# Designing a minibinder against a DUF1905 protein

Our target is a bacterial DUF1905 domain-containing protein.

Here is its sequence: MLELGFEAEVIYWRGPAPFFYAPVPAEHAGDIRRVSKLVSYGWGMIPVTATIGGVAFYTALFPKDDTYLLPLKADVRRKSNVTVGDVISIEMKIQSARA

And here is the starting binder: DVDIEKIMDAAMEIRDNEQRFKDDKKFRKLAKKFKKLFEKYMKLLRKDAFKSEKQEMRMIKELLKIGKKALKVIKRLKKEEQ

The two are predicted to dock like this:
């Protein structure tokens, strides 16, 4: 299990699946990568529970540029009043399904 | 259209229901097929190792197709438990 708190500027990334993201600071990427081997058990994904402005949600991290992007679902953005360019505080948990 | 939100939602829903519906043949086949392709997709994404944008788009389309079918089966199975 890994618990992180960080600030990020919301971006719109135009990759193969364009969407809104909060980039995880590069300093956390190593820990996430190590935990990913434990939590992507047969699924190849990094599921997370995150909280922004008291709004909790469940999603998975996307790897990008030696770190990860936290996808911001449409209903979460609406409920937390978040848009591109905003600097937001995120609490995030990555936990083993076997814990 | 490509919608990464839908692929991730499908993956998490299938994972969350994998043990619950493991004995249903249709669900088990769809979940296995989705999981295998999803693992490959995430590995390629993490390594930035797609051969082309065309390859990535084909994988996304197939994941959406299988995911949609699996979610329909999950919905049906949940109703049957009621």
């Amino acid at each position: 299990m890994l618990e992180l708190g960080f600030e990020a500027e919301v971006i719109y990334w135009r990759g193969p699946a364009p969407f809104f993201y909060a980039p995880v600071p590069a300093e956390h990427a190593g820990d996430i990568r190590r935990v990913s081997k434990l939590v992507s058990y047969g699924w190849g994904m990094i599921p997370v529970t995150a909280t922004i402005g008291g709004v909790a949600f469940y999603t998975a991290l996307f790897p990008k540029d030696d770190t990860y992007l936290l996808p911001l679902k449409a209903d979460v953005r609406r409920k937390s009043n978040v848009t591109v360019g905003d600097v937001i505080s995120i609490e995030m948990k990555i936990q083993s399904a076997r814990a | 259209d490509v919608d990464i939100e839908k692929i991730m939602d499908a993956a998490m829903e299938i994972r969350d229901n994998e043990q619950r519906f493991k004995d249903d043949k249709k669900f088990r086949k769809l979940a296995k097929k989705f999981k295998k392709l999803f693992e490959k997709y995430m590995k390629l994404l993490r390594k930035d190792a797609f051969k082309s944008e065309k390859q990535e788009m084909r994988m996304i389309k197939e994941l959406l197709k299988i995911g949609k079918k699996a979610l329909k089966v999950i919905k049906r199975l949940k109703k049957e438990e009621q």

Every structure and binding outcome we discuss comes from computed models of the complex, not from measurement.

## Around the target's Trp43 and Met45

We begin with glycine in place of Met12, alanine in place of Glu18 and tryptophan in place of Phe38 on the binder: predicted binding goes down. Originally, Met12 rests on the target's Met45, Tyr58 and Thr59, Glu18 hydrogen-bonds to its Trp43, and Phe38 lies against its Trp43 and Met45. The variant cannot be placed reliably, so we cannot tell which change matters. The parent sequence, our best so far, remains the starting one.

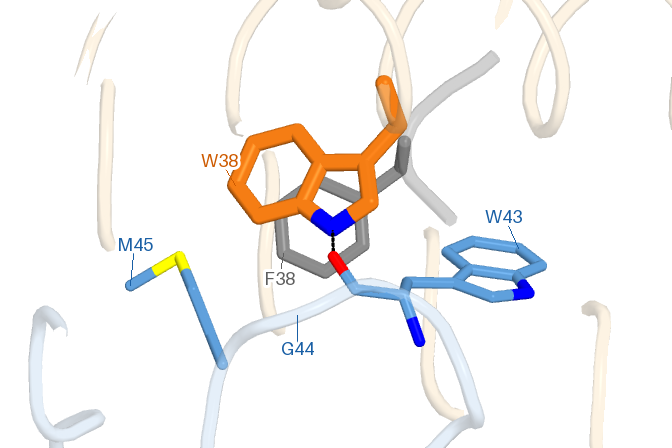
Tryptophan in place of Phe38, with the old side chain gray, the new one orange, and the target's Trp43, Gly44 and Met45 blue. Only one of the repeated predictions is pictured each time, with dashes for its possible hydrogen bonds; the text follows the consensus of the predictions, so the two can differ.

With methionine in place of Glu5, leucine in place of Asp16 and phenylalanine in place of Met42, the binder's computed affinity moves downward. In the parent, Glu5 meets the target's Phe19 and Lys73, Asp16 grazes its Tyr58, and Met42 sits against its Gly44. The new complex is too uncertain to explain the drop.

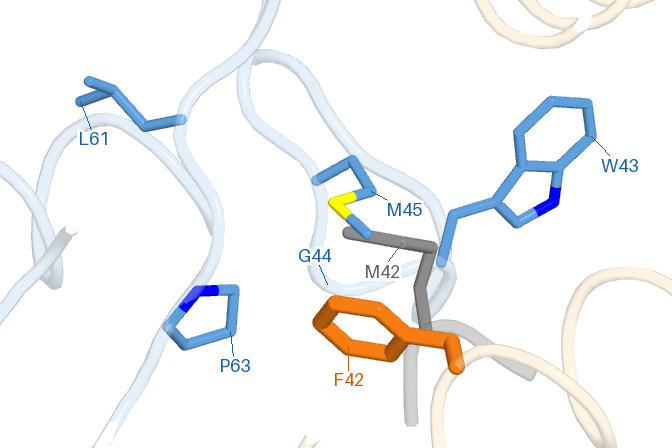
Phenylalanine in place of Met42, near the target's Trp43, Gly44 and Met45.

The binder bearing glutamine in place of Glu18 and arginine in place of Lys35 is predicted to perform like the parent. Gln18 preserves the hydrogen bond to the target's Trp43, so a charge seems unnecessary there. Arg35 stays against that ring and bonds to the target's Gly42 backbone. With no net benefit, we keep the parent.

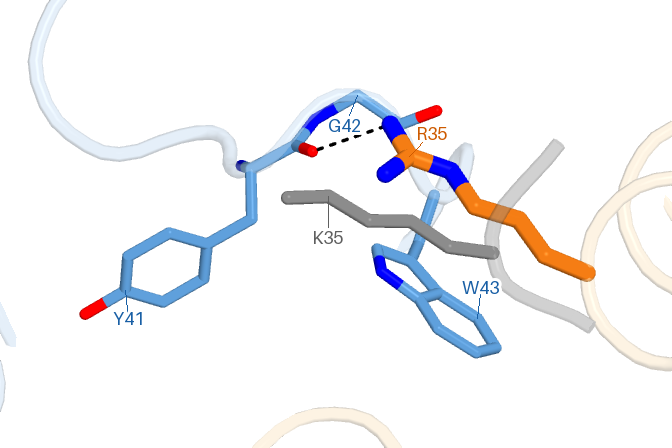
Arginine in place of Lys35, beside the target's Tyr41, Gly42 and Trp43.

The form with threonine in place of Glu39 and glutamate in place of Met42 is expected to grip the target about as tightly. The shorter Thr39 only brushes the target's Gly42 and Trp43, where Glu39 leaned on the ring, and Glu42 retains contact with the target's Gly44. Both positions look tolerant, and the parent stands.

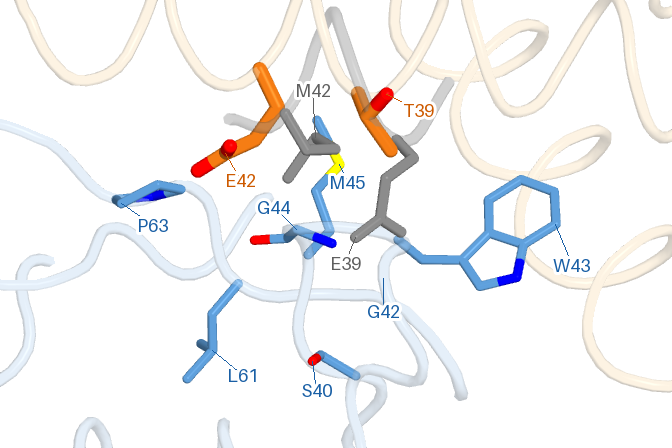
Glutamate in place of Met42 and threonine in place of Glu39, near the target's Gly42, Trp43 and Gly44.

## Toward the target's Phe62, Phe19 and Pro16

Now lysine in place of Ala11 and methionine in place of Leu45 on the binder: predicted binding falls sharply. Ala11 normally nestles against the target's Met45, and Leu45 against its Phe62. A long, charged lysine may fit poorly in a small nonpolar space, but we have no dependable structure to confirm that.

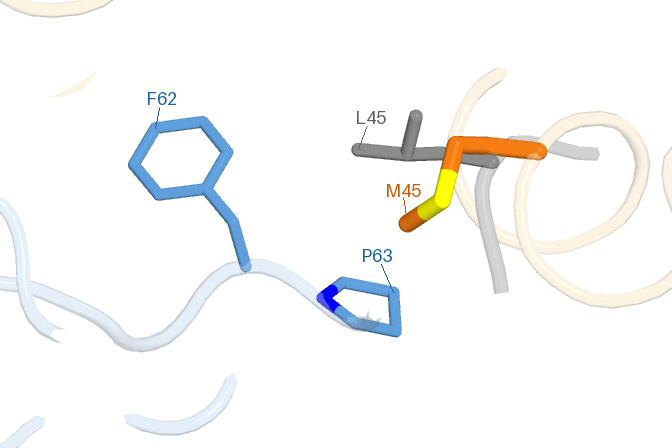
Methionine in place of Leu45, overlaid on the parent's pose beside the target's Phe62 and Pro63.

With phenylalanine in place of Met8, isoleucine in place of Phe38 and phenylalanine in place of Arg46, the binder's modelled affinity declines. In the parent, Met8 touches the target's Ala60 and Phe62, Phe38 its Trp43 and Met45, and Arg46 its Pro63. No clear binding arrangement emerges, leaving the cause open.

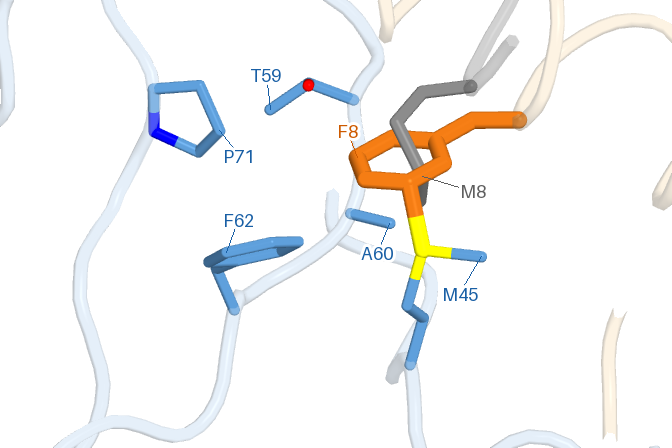
Phenylalanine in place of Met8, near the target's Ala60, Phe62 and Pro71.

The binder bearing phenylalanine in place of both Ile4 and Leu45 outperforms the parent in the prediction. Phe4 keeps isoleucine's partners, the target's Ala17, Phe19 and Phe62. Position 45 trades the target's Phe62 for its Trp13, Phe19 and Lys64, with a backbone hydrogen bond to that lysine. The binder's Glu53 and Met57 also reach the target's Pro16. Broader nonpolar contact may explain the gain, and both mutations enter the parent sequence.

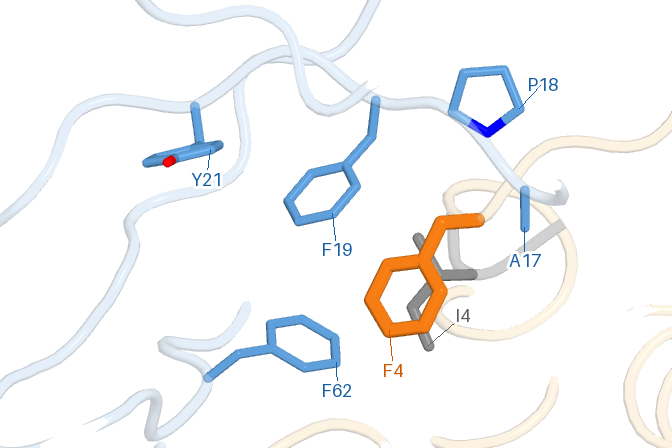
Phenylalanine in place of Ile4, beside the target's Ala17, Phe19 and Phe62.

The form with serine in place of Phe38, tryptophan in place of Phe45 and glutamate in place of Arg46 is predicted to hold on less tightly. Ser38 scarcely reaches the target's Trp43 and Met45. Trp45 shifts from the target's Trp13 and Phe19 toward its Tyr21, Phe62 and Leu69, while Glu46 stays on its Pro63. The lost packing at position 38 is one plausible cost.

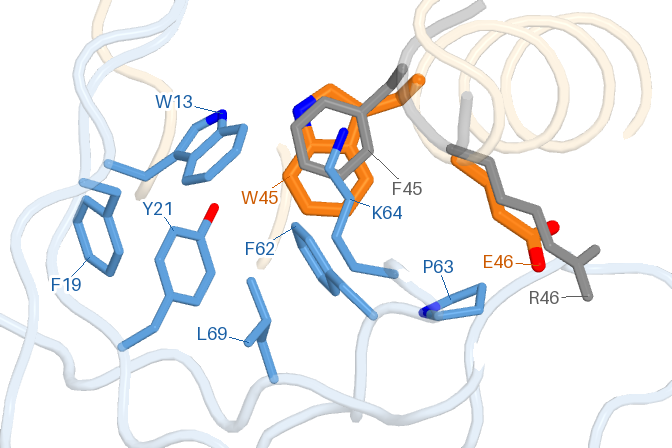
Tryptophan in place of Phe45 and glutamate in place of Arg46, near the target's Phe62, Pro63 and Lys64.

Next, tyrosine in place of Val2, isoleucine in place of Lys35 and tyrosine in place of Glu56 on the binder: computed binding is about flat. Position 2 loses its faint contact, Ile35 adds a backbone hydrogen bond to the target's Trp43, and Tyr56 spreads from the target's Pro16 onto its Ala17 and Pro18. However, the binder's Glu53 and Met57 leave that Pro16. Gains and losses may cancel, and we keep the parent.

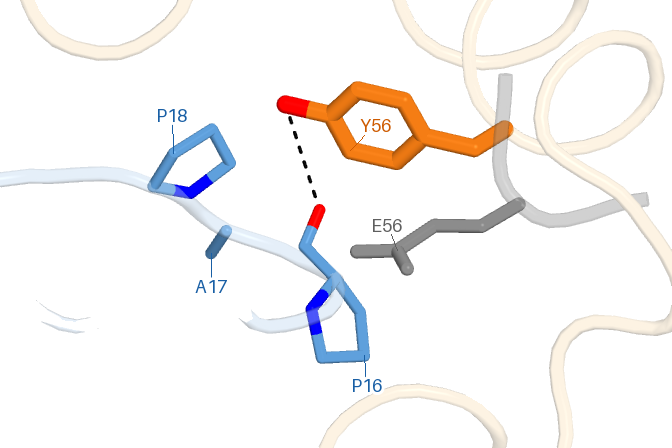
Tyrosine in place of Glu56, beside the target's Pro16, Ala17 and Pro18.

## Along the binder's first helix

With aspartate in place of Glu5 and leucine in place of Met12, the binder's predicted affinity moves upward. Asp5 still touches the target's Lys73 and bonds to its Ala74 backbone. Leu12 keeps the target's Tyr58 and Thr59, exchanging its Ala60 for Met45 and Pro47. The binder's Phe4 also gains the target's Pro71, and its Asp48 forms a salt bridge with the target's Lys64. Leucine may fit this nonpolar patch better, though we cannot separate the mutations. Both carry forward.

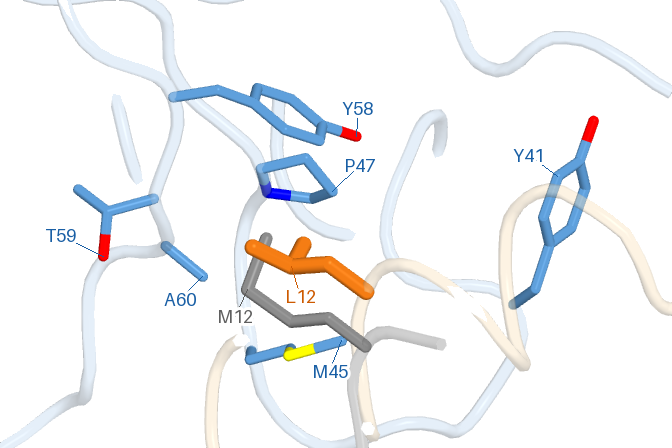
Leucine in place of Met12, among the target's Met45, Pro47, Tyr58 and Thr59.

The binder bearing tyrosine in place of Leu12 is predicted to underperform the parent by a wide margin. Leucine sits among the target's Met45, Pro47, Tyr58 and Thr59, whereas the tyrosine variant yields no trustworthy placement. This mutation acts alone, so I infer that the patch cannot accommodate a large ring with a polar tip.

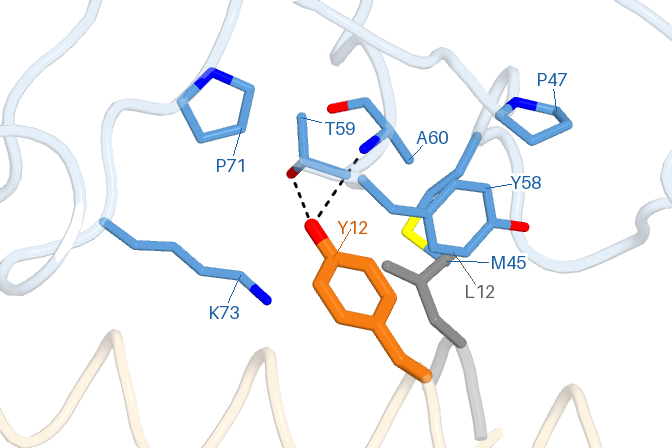
Tyrosine in place of Leu12, near the target's Met45, Pro47 and Tyr58.

The form with glutamine in place of Asp5, serine in place of Arg15 and isoleucine in place of Lys35 is expected to grip far less tightly. Each mutation gives up a hydrogen bond to the target's backbone, at Ala74, Val39 and Tyr41 respectively. Arg15 also spans the target's Tyr41, Trp43, Met45 and Pro47, of which serine reaches only the tyrosine. These losses probably add up.

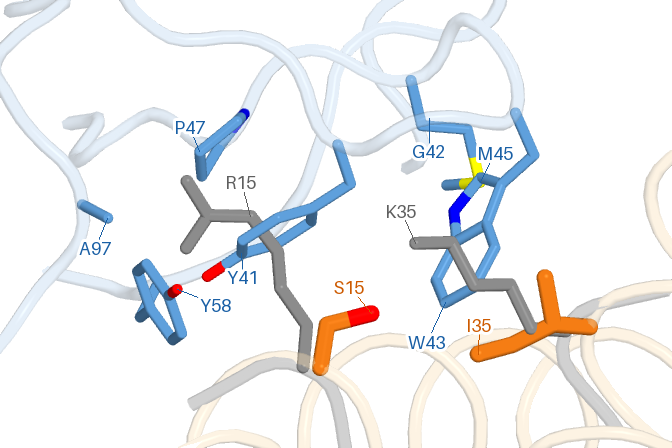
Serine in place of Arg15 and isoleucine in place of Lys35, near the target's Tyr41, Trp43 and Met45.

## Around the target's Trp13 and Pro16

Now leucine in place of Phe45 on the binder, restoring the starting residue: predicted binding goes up. Leucine keeps the target's Trp13 and Phe19 but releases its Lys64 and Leu69, and the binder's Asp48 loses its salt bridge. The contacts do not explain the improvement. It does suggest that Phe4 drove the earlier paired gain, although the background has since changed. Leu45 joins the parent sequence.

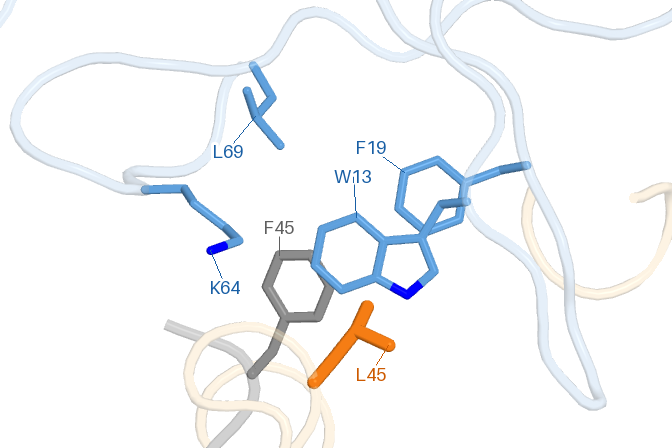
Leucine in place of Phe45, among the target's Trp13, Phe19, Lys64 and Leu69.

With arginine in place of Asp3, tyrosine in place of Phe34 and aspartate in place of Glu53, the binder's computed affinity rises. Asp3 only skims the target's Ala17, while the longer Arg3 hydrogen-bonds to its Pro16 backbone. Tyr34 stays on the target's Trp43, now joined by the binder's Glu39, and Asp53 stays on the target's Pro16. The new bond may help, but we can credit only the group, and all three carry forward.

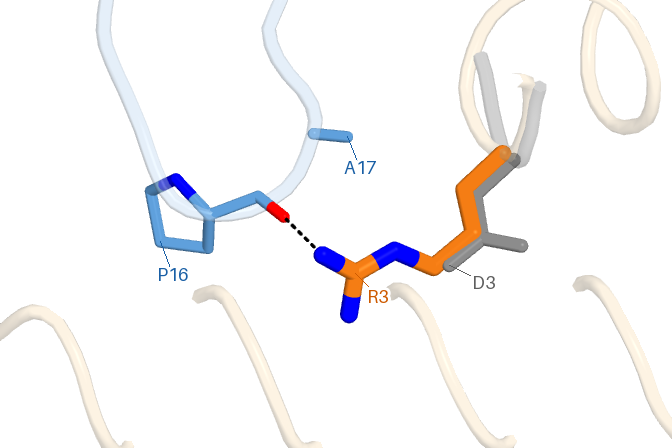
Arginine in place of Asp3, beside the target's Pro16 and Ala17.

The binder bearing glutamine in place of Asp5 and glycine in place of Leu45 falls far short of the parent in the prediction. Gln5 preserves aspartate's contacts, but Gly45 loses the target's Trp13 and Phe19, and the binder's Arg3 and Asp53 let go of the target's Pro16. Glycine removes a nonpolar side chain and tends to loosen helices, making it my likelier suspect.

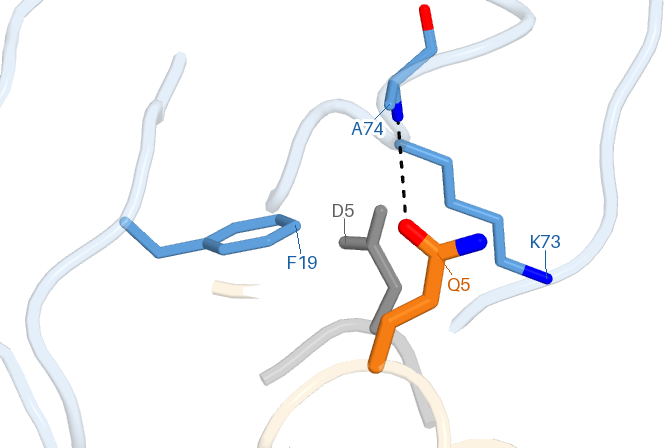
Glutamine in place of Asp5, near the target's Phe19, Lys73 and Ala74.

## The target's Val39 to Pro47 stretch and its surroundings

The form with tryptophan in place of Arg15 is predicted to grip about as tightly as the parent. Like arginine, tryptophan covers the target's Trp43, Met45 and Pro47 and bonds to its Val39 backbone. It swaps a bond to the target's Ser96 for one to Ser40, and adds the target's Tyr41 and Arg98. Either large hydrogen-bond donor seems to serve, and Arg15 stays.

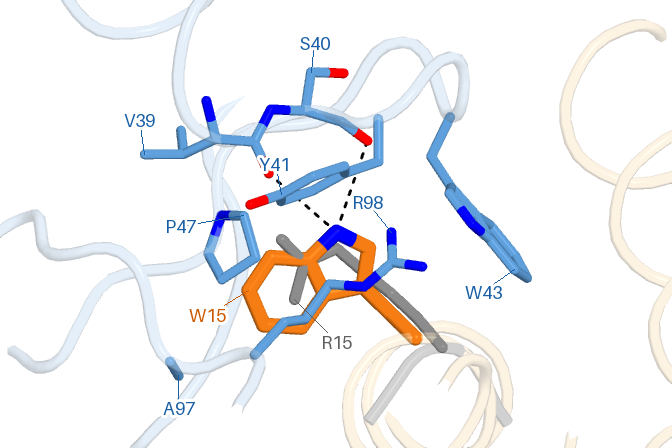
Tryptophan in place of Arg15, near the target's Val39, Ser40, Trp43 and Arg98.

Isoleucine in place of Arg15 and valine in place of Phe38 on the binder: modelled binding drops steeply. Ile15 still touches the target's Trp43 and Met45 but cannot make arginine's hydrogen bonds. Val38 loses the target's Met45, as does the binder's Leu12. Both replacements are smaller and less suited to helices, so either could contribute.

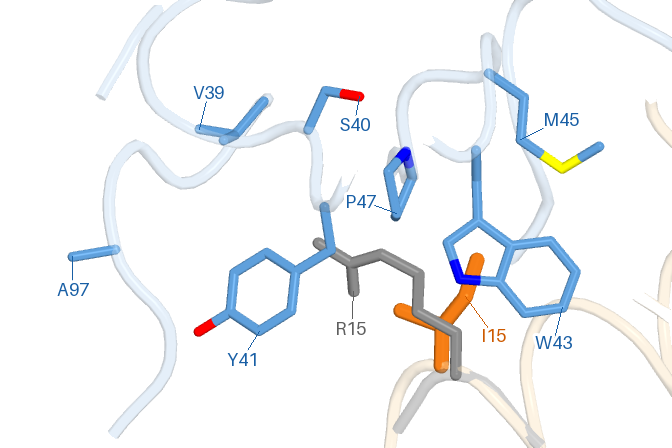
Isoleucine in place of Arg15, near the target's Val39, Trp43 and Met45.

With methionine in place of Asp5, lysine in place of Ala11 and tryptophan in place of Met57, the binder's predicted affinity moves far downward. In the parent, Asp5 meets the target's Lys73 and Ala74, Ala11 its Trp43 and Met45, and Met57 its Pro16. The variant's position is unresolved, but Lys11 again accompanies a large loss, which is consistent with crowding.

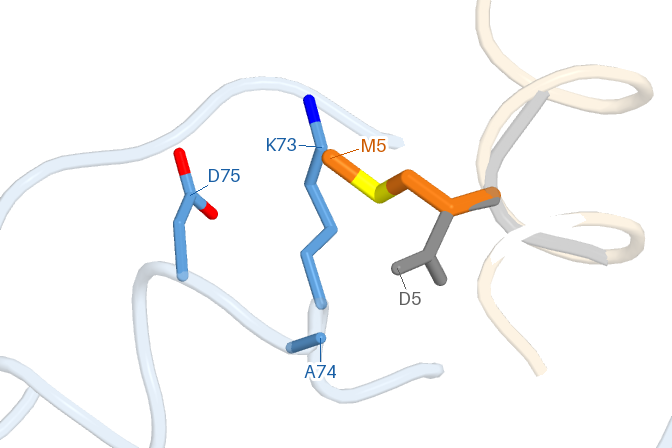
Methionine in place of Asp5, overlaid on the parent's pose beside the target's Lys73, Ala74 and Asp75.

The binder bearing isoleucine in place of Arg15 and phenylalanine in place of Arg46 is expected to underperform the parent. Ile15 forfeits the bonds to the target's Val39 and Ser96. Phe46 gives up a bond to the target's Pro63 backbone and lies against its Trp13, Phe62, Lys64 and Leu69. The added packing apparently does not make up for what is lost, and the parent stands.

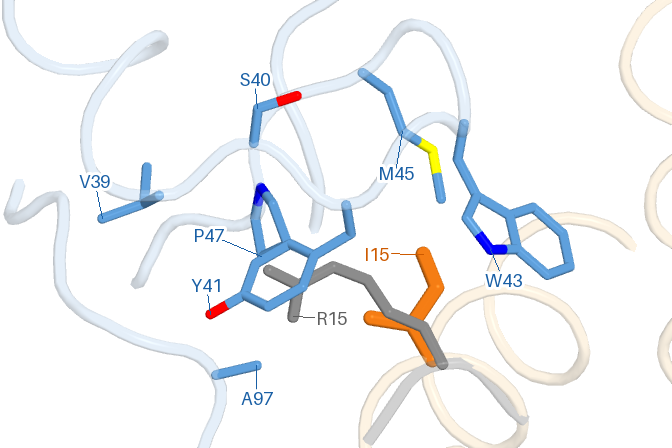
Isoleucine in place of Arg15, with the target's Val39, Tyr41 and Trp43.

## The whole interface

Our best design is therefore the variant that introduces Arg3, Tyr34 and Asp53, inheriting Phe4, Asp5 and Leu12, with Leu45 restored. Its predicted binding is far better than that of the starting design.

Here is its sequence: DVRFDKIMDAALEIRDNEQRFKDDKKFRKLAKKYKKLFEKYMKLLRKDAFKSDKQEMRMIKELLKIGKKALKVIKRLKKEEQ

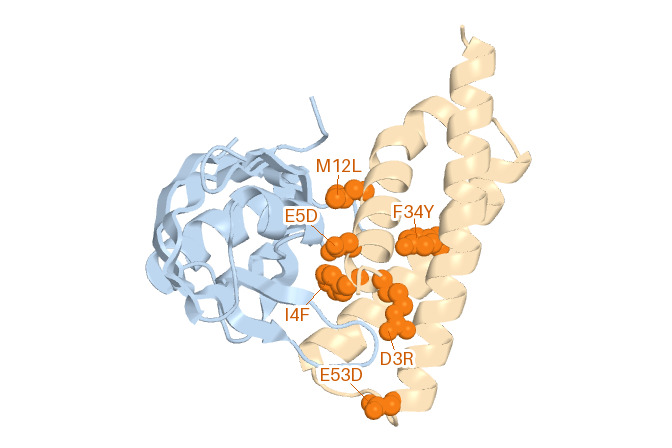
The final complex, with the target pale blue, the binder pale orange, and side chains that differ from the start as orange spheres.

So what does this target want? The predictions favor a largely nonpolar cradle for its Trp43 and Met45, built from the binder's Ala11, Leu12 and Ile14 and aromatic rings at positions 34 and 38. At binder position 15, they favor arginine or tryptophan, large enough to cover that surface while bonding to the target's backbone.

Around the target's Phe19, they favor phenylalanine at binder position 4 and leucine at 45, with the third helix resting on the target's Pro16. Polar contacts complete the modelled interface: the binder's Arg3, Asp5 and Arg46 bond to the target's backbone at Pro16, Ala74 and Pro63, and its Asp9 pairs with the target's Lys73.

The clearest thing to avoid is tyrosine at binder position 12, and phenylalanine at 45 is also less favored than leucine. With less certainty, because these mutations come in groups, the predictions argue against lysine at 11, glycine at 12 or 45, serine or isoleucine at 15, and replacing Phe38 or Arg46. Overall, they favor side chains sized to their sites, and extra contact alone does not reliably improve predicted binding.